Designing a minibinder against an ArsR family transcriptional regulator

We start with an 82-residue helical minibinder that has no reliably predicted way of sitting on its target, an ArsR family transcriptional regulator. All structures and binding effects here are computed, and none is an experimental finding.

Target sequence: MAHETPSERTETVATPERRRVIAGLADGTVETVADLQVRGRADEIAAKLRETHLPALEEAGYIEWNREEGTINPGPNFEEAGDHVADLPDPDGEPADD

Starting binder: SNMTKEERIEIIVNQIMDYVKEIIKEDLSEEETREFAEKVRKQLSKKTQEAILDYVVNGSEEGRDEGSFEIFRTIKKIKKAQ

Here is the predicted structure of the unmutated complex.
């Protein structure tokens, strides 16, 4: 129980905020913390990303985070992060066509 | 709920328009903003649109977070395709 397992790695990206980082890096829509902010909670979300989420993703090798430039890039284990996100329940995925 | 489909779409479109005005720095007319917002809405999943609605109607924090992220991401994708 004391060592990291595949289930623990999946849990690393299970948090919605961390999944969004991985998804946004994968499709090129995320480059900085500002790209991950939500309306009305910018300071709160940025703080959580900097204090908790980005360090956890960085420690797992899923991202490389340049704190001086504020840029976020895929890390050496990025493809593994994408595999773990794919194992989580997906949204319905269909665009609405009204 | 008691809302019609048209009322739900209007709420979602208005929310997206606010985001477009805030994020896109170009001078868009109201008509252009609405057209862009509808283009964004049509690319959002049903789950995301429900999340936006849940935020506006019920104040759902997760609905706000999910909606904001997906709206922003979709705007960027549309601009990249142009």
């Amino acid at each position: 129980m004391a060592h990291e397992t595949p289930s623990e790695r999946t849990e690393t990206v299970a948090t919605p905020e961390r999944r969004r980082v991985i998804a946004g890096l994968a499709d090129g829509t995320v480059e900085t913390v500002a790209d991950l902010q939500v309306r009305g909670r910018a300071d709160e979300i940025a703080a959580k990303l900097r204090e908790t989420h980005l360090p956890a993703l960085e420690e797992a090798g899923y991202i490389e985070w340049n704190r001086e430039e504020g840029t976020i890039n895929p890390g050496p284990n990025f493809e593994e992060a994408g595999d773990h996100v794919a194992d989580l329940p997906d949204p319905d995925g269909e665009p609405a066509d009204d | 709920s008691n809302m019609t489909k048209e009322e739900r779409i209007e709420i979602i479109v208005n929310q997206i328009m606010d985001y477009v005005k805030e994020i896109i720095k170009e001078d868009l007319s109201e008509e252009e903003t609405r057209e862009f917002a509808e283009k964004v809405r049509k690319q959002l999943s049903k789950k995301t649109q429900e999340a936006i609605l849940d935020y506006v109607v019920n104040g759902s924090e997760e609905g706000r977070d999910e909606g904001s992220f997906e709206i922003f991401r979709t705007i960027k994708k549309i601009k990249k395709a142009q």

Each step makes replacements in the best binder so far, called the parent.

Step 1 makes D65→E, R73→N and K80→Q in the binder's fourth helix, where no contacts can be assigned. Does this variant lose affinity for the target?

Result: Yes, predicted affinity is lost, and the parent stays. The variant has no dependable placement either, so contacts cannot explain the loss.

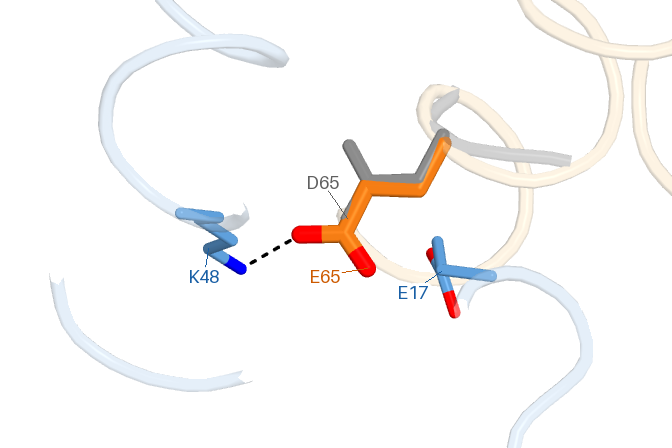
D65→E near target E17 and K48, with the old binder laid onto the new pose, the old side chain gray, the new one orange and target residues blue. The close-ups each come from a single predicted structure, whose polar contacts are dashed; some don't hold up in repeat predictions, and the text doesn't count them.

Step 2 makes S68→D and F69→W in the same helix, again with no known partners. Which label fits: beneficial, detrimental or neutral?

Result: Detrimental to predicted binding. The added charge and larger ring leave the placement uncertain, and neither is kept.

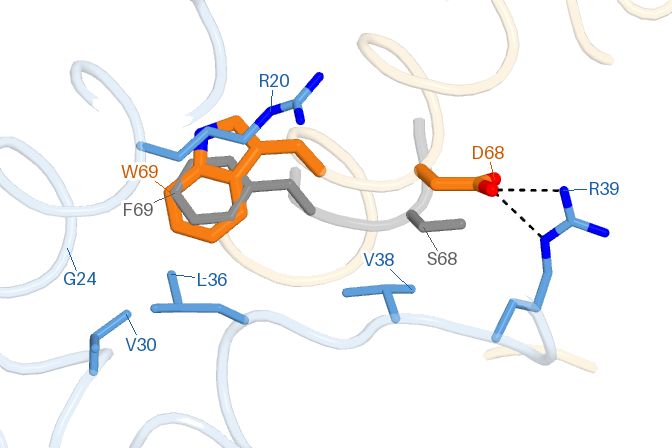
S68→D and F69→W near target R20, V30, L36 and V38.

Step 3 pairs Q49→R in helix 3 with F72→K in helix 4, neither old residue having an assignable contact. Does this strengthen or weaken the complex?

Result: It strengthens the modelled complex, and the variant becomes the parent. The binder now has a defined position. Its R49 rests against target D98 in a salt bridge, and its K72 hydrogen-bonds to the backbone of target Q37. Either new positive group may help anchor it.

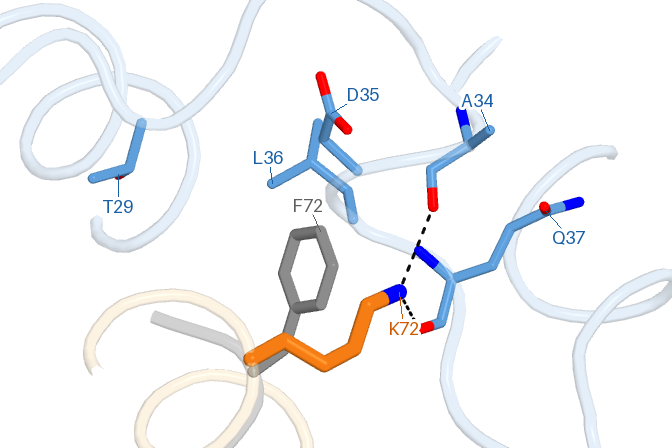
F72→K near target A34, D35 and Q37.

Step 4 makes S68→L in helix 4, where the serine lies against target V38. Is this likely to make the binder stickier?

Result: Yes, it is predicted to be far stickier, and L68 is carried forward. Leucine meets the same valine, and its larger nonpolar surface probably suits that partner better than a hydroxyl does. Elsewhere, binder Q15 and Y19 engage target R39, and binder F69 meets target V30, while binder R8 and I9 let go of target D98.

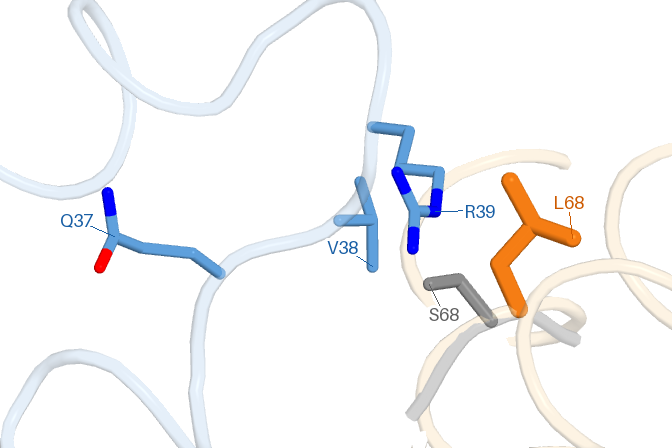
S68→L near target Q37, V38 and R39.

Step 5 combines K47→H in helix 3 with E61→K and T74→S in helix 4. Of the old residues, only E61 has steady contacts, forming a salt bridge with target R41 while lying near the like-charged target E44. Is this a gain or a loss for binding?

Result: A predicted gain, and all three enter the parent. Binder H47 grazes target P89, S74 finds no partner, and K61 sits near the positive target R41. Escaping one repulsion costs a salt bridge and creates another repulsion, so the contacts do not readily explain the gain.

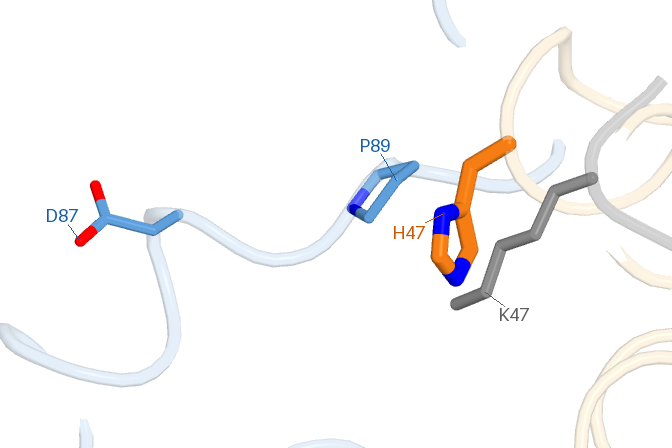
K47→H near target D87 and P89.

Step 6 makes L68→S, R73→T and K77→Y in helix 4. Binder L68 touches target V38, while R73 and K77 lie against target D27 and T29, with R73 salt-bridged to that aspartate. Would the variant bind more weakly or more strongly than the parent?

Result: Far more weakly, by prediction, so it is dropped. No reliable placement remains. Undoing the leucine probably contributes, and removing two positive charges beside target D27 may add to the damage.

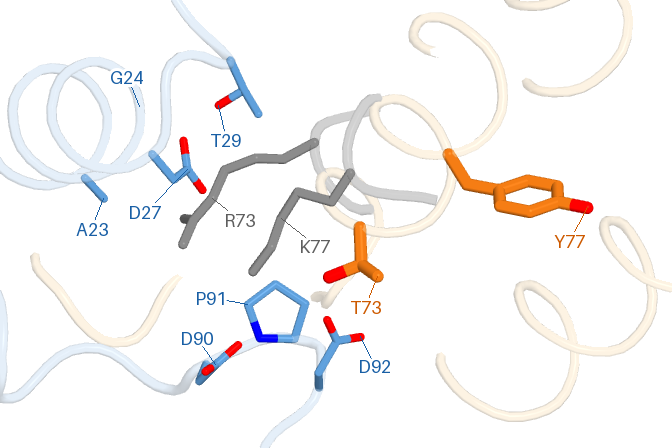
R73→T and K77→Y near target D27 and T29, with the variant laid onto the parent's pose.

Step 7 makes H47→K, L68→S and E70→Q. Binder H47 brushes target P89, L68 meets target V38, and E70, in helix 4, has no lasting contact. Does this variant lose affinity?

Result: Yes, much predicted affinity is lost, and the parent stays. Binder S68 still touches target V38, and K47 and Q70 have no partners, but the binder shifts. Its Y19 and R64 lose their hydrogen bonds to the backbone of target R39, while its K5 and R8 reach target D97 and D98. This resembles step 4 in reverse, suggesting that leucine helps hold the pose, though three residues change together.

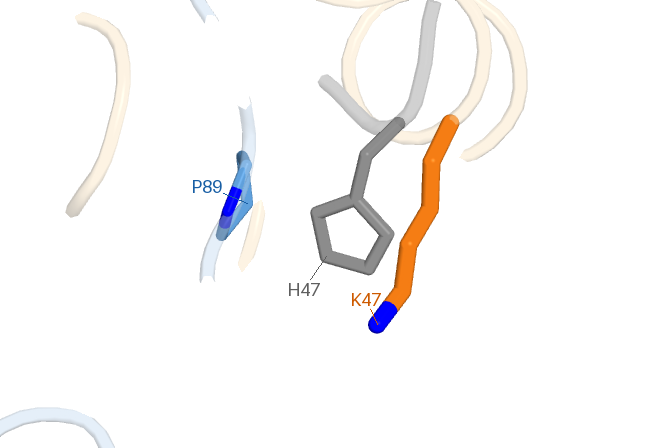
H47→K near target P89.

Step 8 makes K46→N in helix 3, where the lysine has no steady hold on the target. Is it beneficial, detrimental or neutral?

Result: About neutral for predicted binding, and it is not kept. Asparagine makes no lasting contact either, which probably explains the small difference.

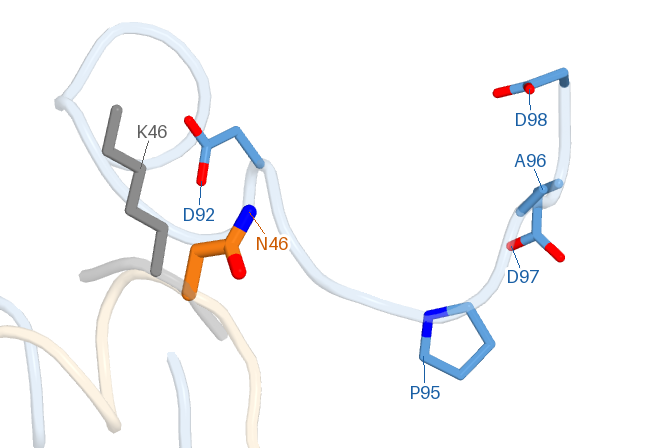
K46→N with target D92 and P95 through D98.

Step 9 makes Y19→W in helix 1 and S45→R in a loop. The tyrosine lies against target R39 and hydrogen-bonds to its backbone, while the serine touches target P91. Does the pair strengthen or weaken the complex?

Result: It greatly weakens the modelled complex and is discarded. The placement becomes uncertain. Tryptophan lacks tyrosine's hydroxyl, and arginine may crowd the proline, but we cannot separate these effects.

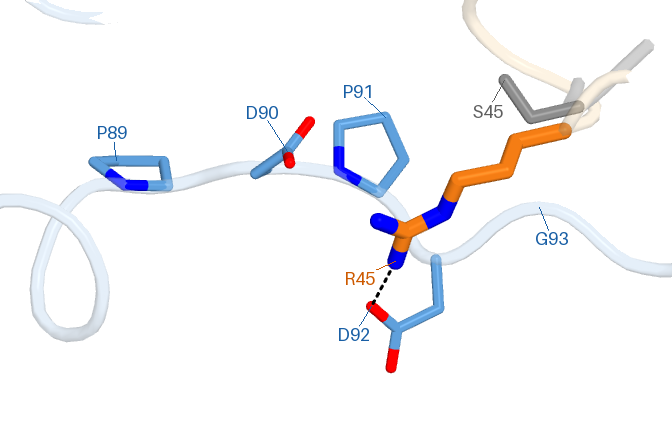
S45→R near target P89 through G93.

Step 10 makes D65→M in helix 4, where the aspartate rests against target R41 in a salt bridge. Is the binder likely to become stickier?

Result: No, it is predicted to be far less sticky, so D65 stays. Methionine reaches target V38 and I45 instead. Binder E22 and K76 gain packing against target R39 and D35, respectively, but binder E62 loses target P16 and its salt bridge to target R20. The new packing apparently cannot repay two lost salt bridges.

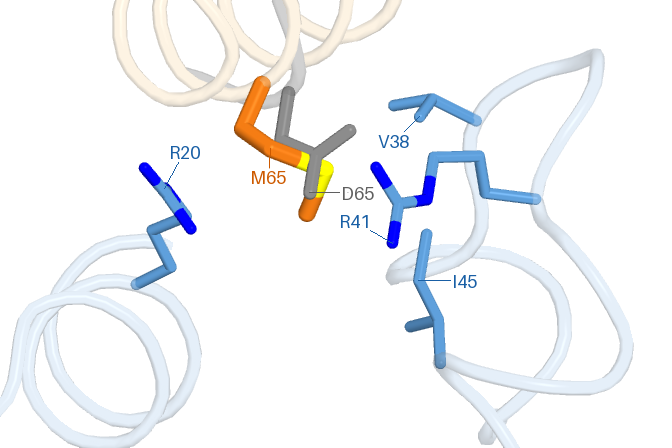
D65→M near target R20, V38, R41 and I45.

Step 11 makes E22→Y in helix 1 and F69→Y in helix 4. The glutamate forms a salt bridge with target R39, and the phenylalanine nestles against target R20, V30 and L36. Would you call this a gain or a loss?

Result: A large predicted loss, leaving the parent in place. The variant has no dependable pose. The cause could be the missing charge, a hydroxyl pushed among nonpolar side chains, or both.

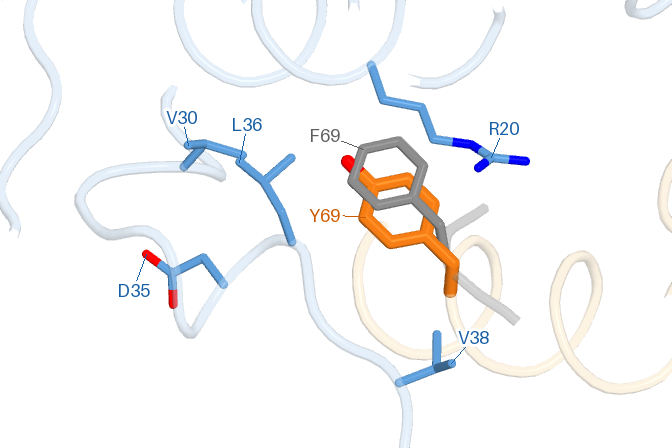
F69→Y near target R20, V30 and L36.

Step 12 pairs Q43→N in helix 2 with F69→Q. Binder Q43 has no steady partner, whereas F69 contacts target R20, V30 and L36. Would binding be weaker or stronger?

Result: Far weaker in the model, and neither replacement is kept. The binder cannot be placed reliably. Trading the ring for a polar amide is the likelier cause, although it is not tested alone.

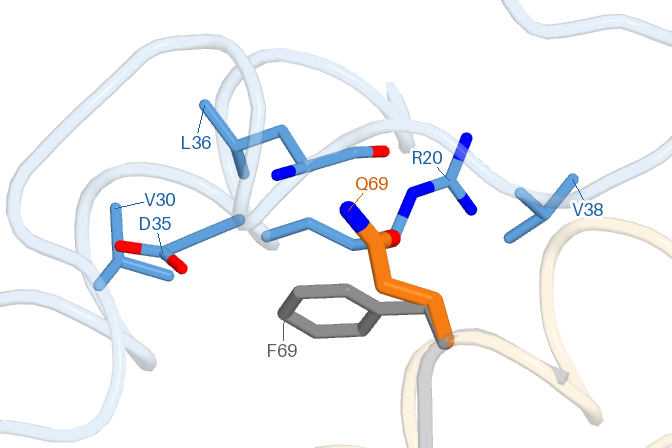
F69→Q near target R20, V30 and L36, with the variant laid onto the parent's pose.

Step 13 makes E66→Y in helix 4, where the glutamate forms a salt bridge with target R20. Does the variant lose affinity?

Result: Yes, predicted affinity falls sharply, and E66 stays. Tyrosine only skims target R20 and P91. This single replacement suggests that the arginine needs a negative partner here, for which a neutral ring is a poor substitute.

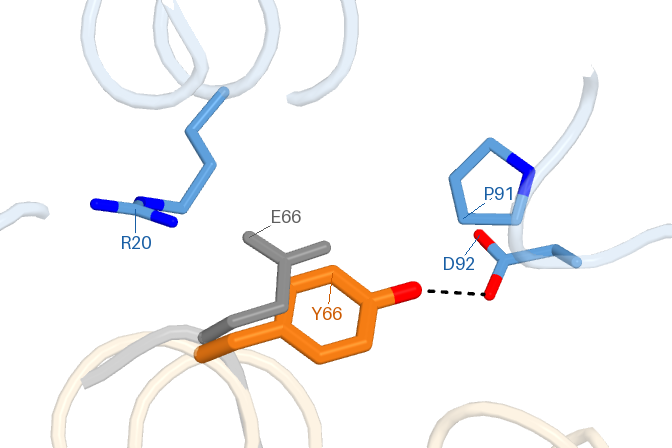
E66→Y near target R20, P91 and D92.

Step 14 makes E62→M, D65→P and R73→K in helix 4. The old residues form salt bridges with target R20, R41 and D27, respectively, and E62 also touches target P16 and lies near target E17. Is the set beneficial, detrimental or neutral?

Result: Strongly detrimental to predicted binding, so it is set aside. No clear pose survives. Lysine preserves the positive charge, but two acids disappear, and proline may distort the helix because it lacks a backbone hydrogen-bond donor.

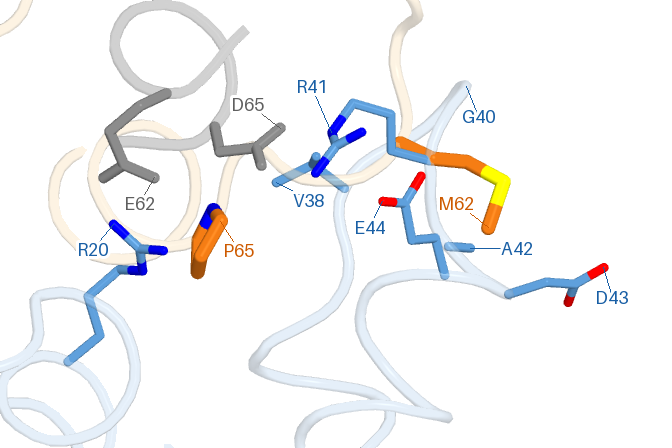
E62→M and D65→P near target R20 and R41, with the variant laid onto the parent's pose.

Step 15 makes D18→I in helix 1, with E62→S and E70→D in helix 4. Binder D18 just reaches target R39, E62 meets target P16 and R20, and E70 has no steady partner. Does this strengthen or weaken the complex?

Result: It weakens the modelled complex greatly, and the parent stays. The placement is again uncertain. Losing the salt bridge from binder E62 to target R20 is a plausible cause, but the other replacements may contribute.

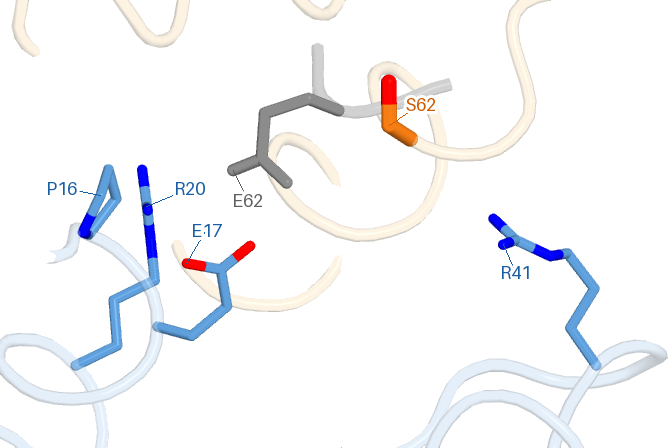
E62→S near target P16, E17, R20 and R41.

Step 16 makes K5→R in helix 1, where the lysine has no lasting target contact. Is this likely to make the binder stickier?

Result: No, predicted binding is about unchanged, and K5 stays. Arginine keeps the charge and also finds no partner, so the interface probably changes little.

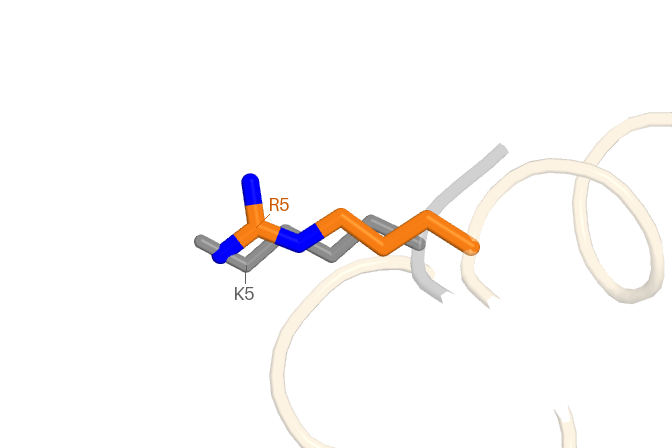
K5→R, with no target residue close enough to be drawn.

The best design is therefore the parent from step 5, carrying K47→H, Q49→R, E61→K, S68→L, F72→K and T74→S. It has a confidently modelled interface and is predicted to bind far better than the start.

Final binder: SNMTKEERIEIIVNQIMDYVKEIIKEDLSEEETREFAEKVRKQLSKHTREAILDYVVNGSKEGRDEGLFEIKRSIKKIKKAQ

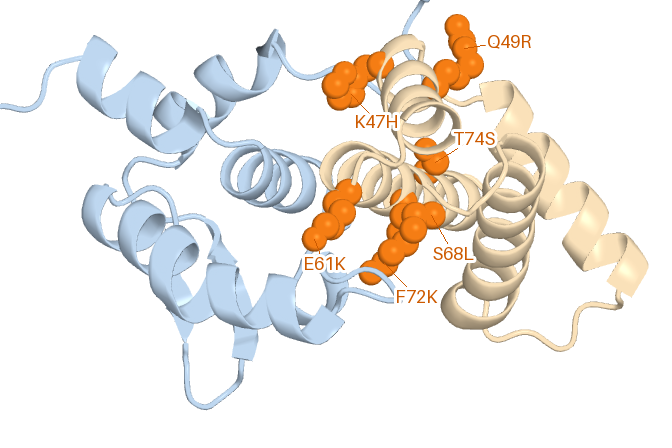
The final complex, with the target pale blue, the binder pale orange and side chains that differ from the start as orange spheres.

What, then, does this target want? The predictions favor a binder whose fourth helix offers a nonpolar centre between an acidic stretch and a basic one. At the centre, binder L68 covers target V38, the clearest single improvement, and binder F69 meets target R20, V30 and L36. On one side, binder E62 and E66 pair with target R20, and binder D65 with target R41. On the other, binder K72 hydrogen-bonds to the backbone of target A34, D35 and Q37, while binder R73, K76, K77 and K80 engage the patch formed by target D27, G28, T29 and D35. Target R39 is held by Q15, Y19 and E22 from the binder's first helix, together with binder R64.

The predictions disfavor serine at binder position 68 and trading the acids at 65 or 66 for bulky neutral side chains. They also favor keeping binder Y19, E22, E62, F69 and R73, though that evidence comes only from combined replacements. Binder positions 5 and 46, which lack steady contacts, tolerate the replacements tried but offer no predicted gain.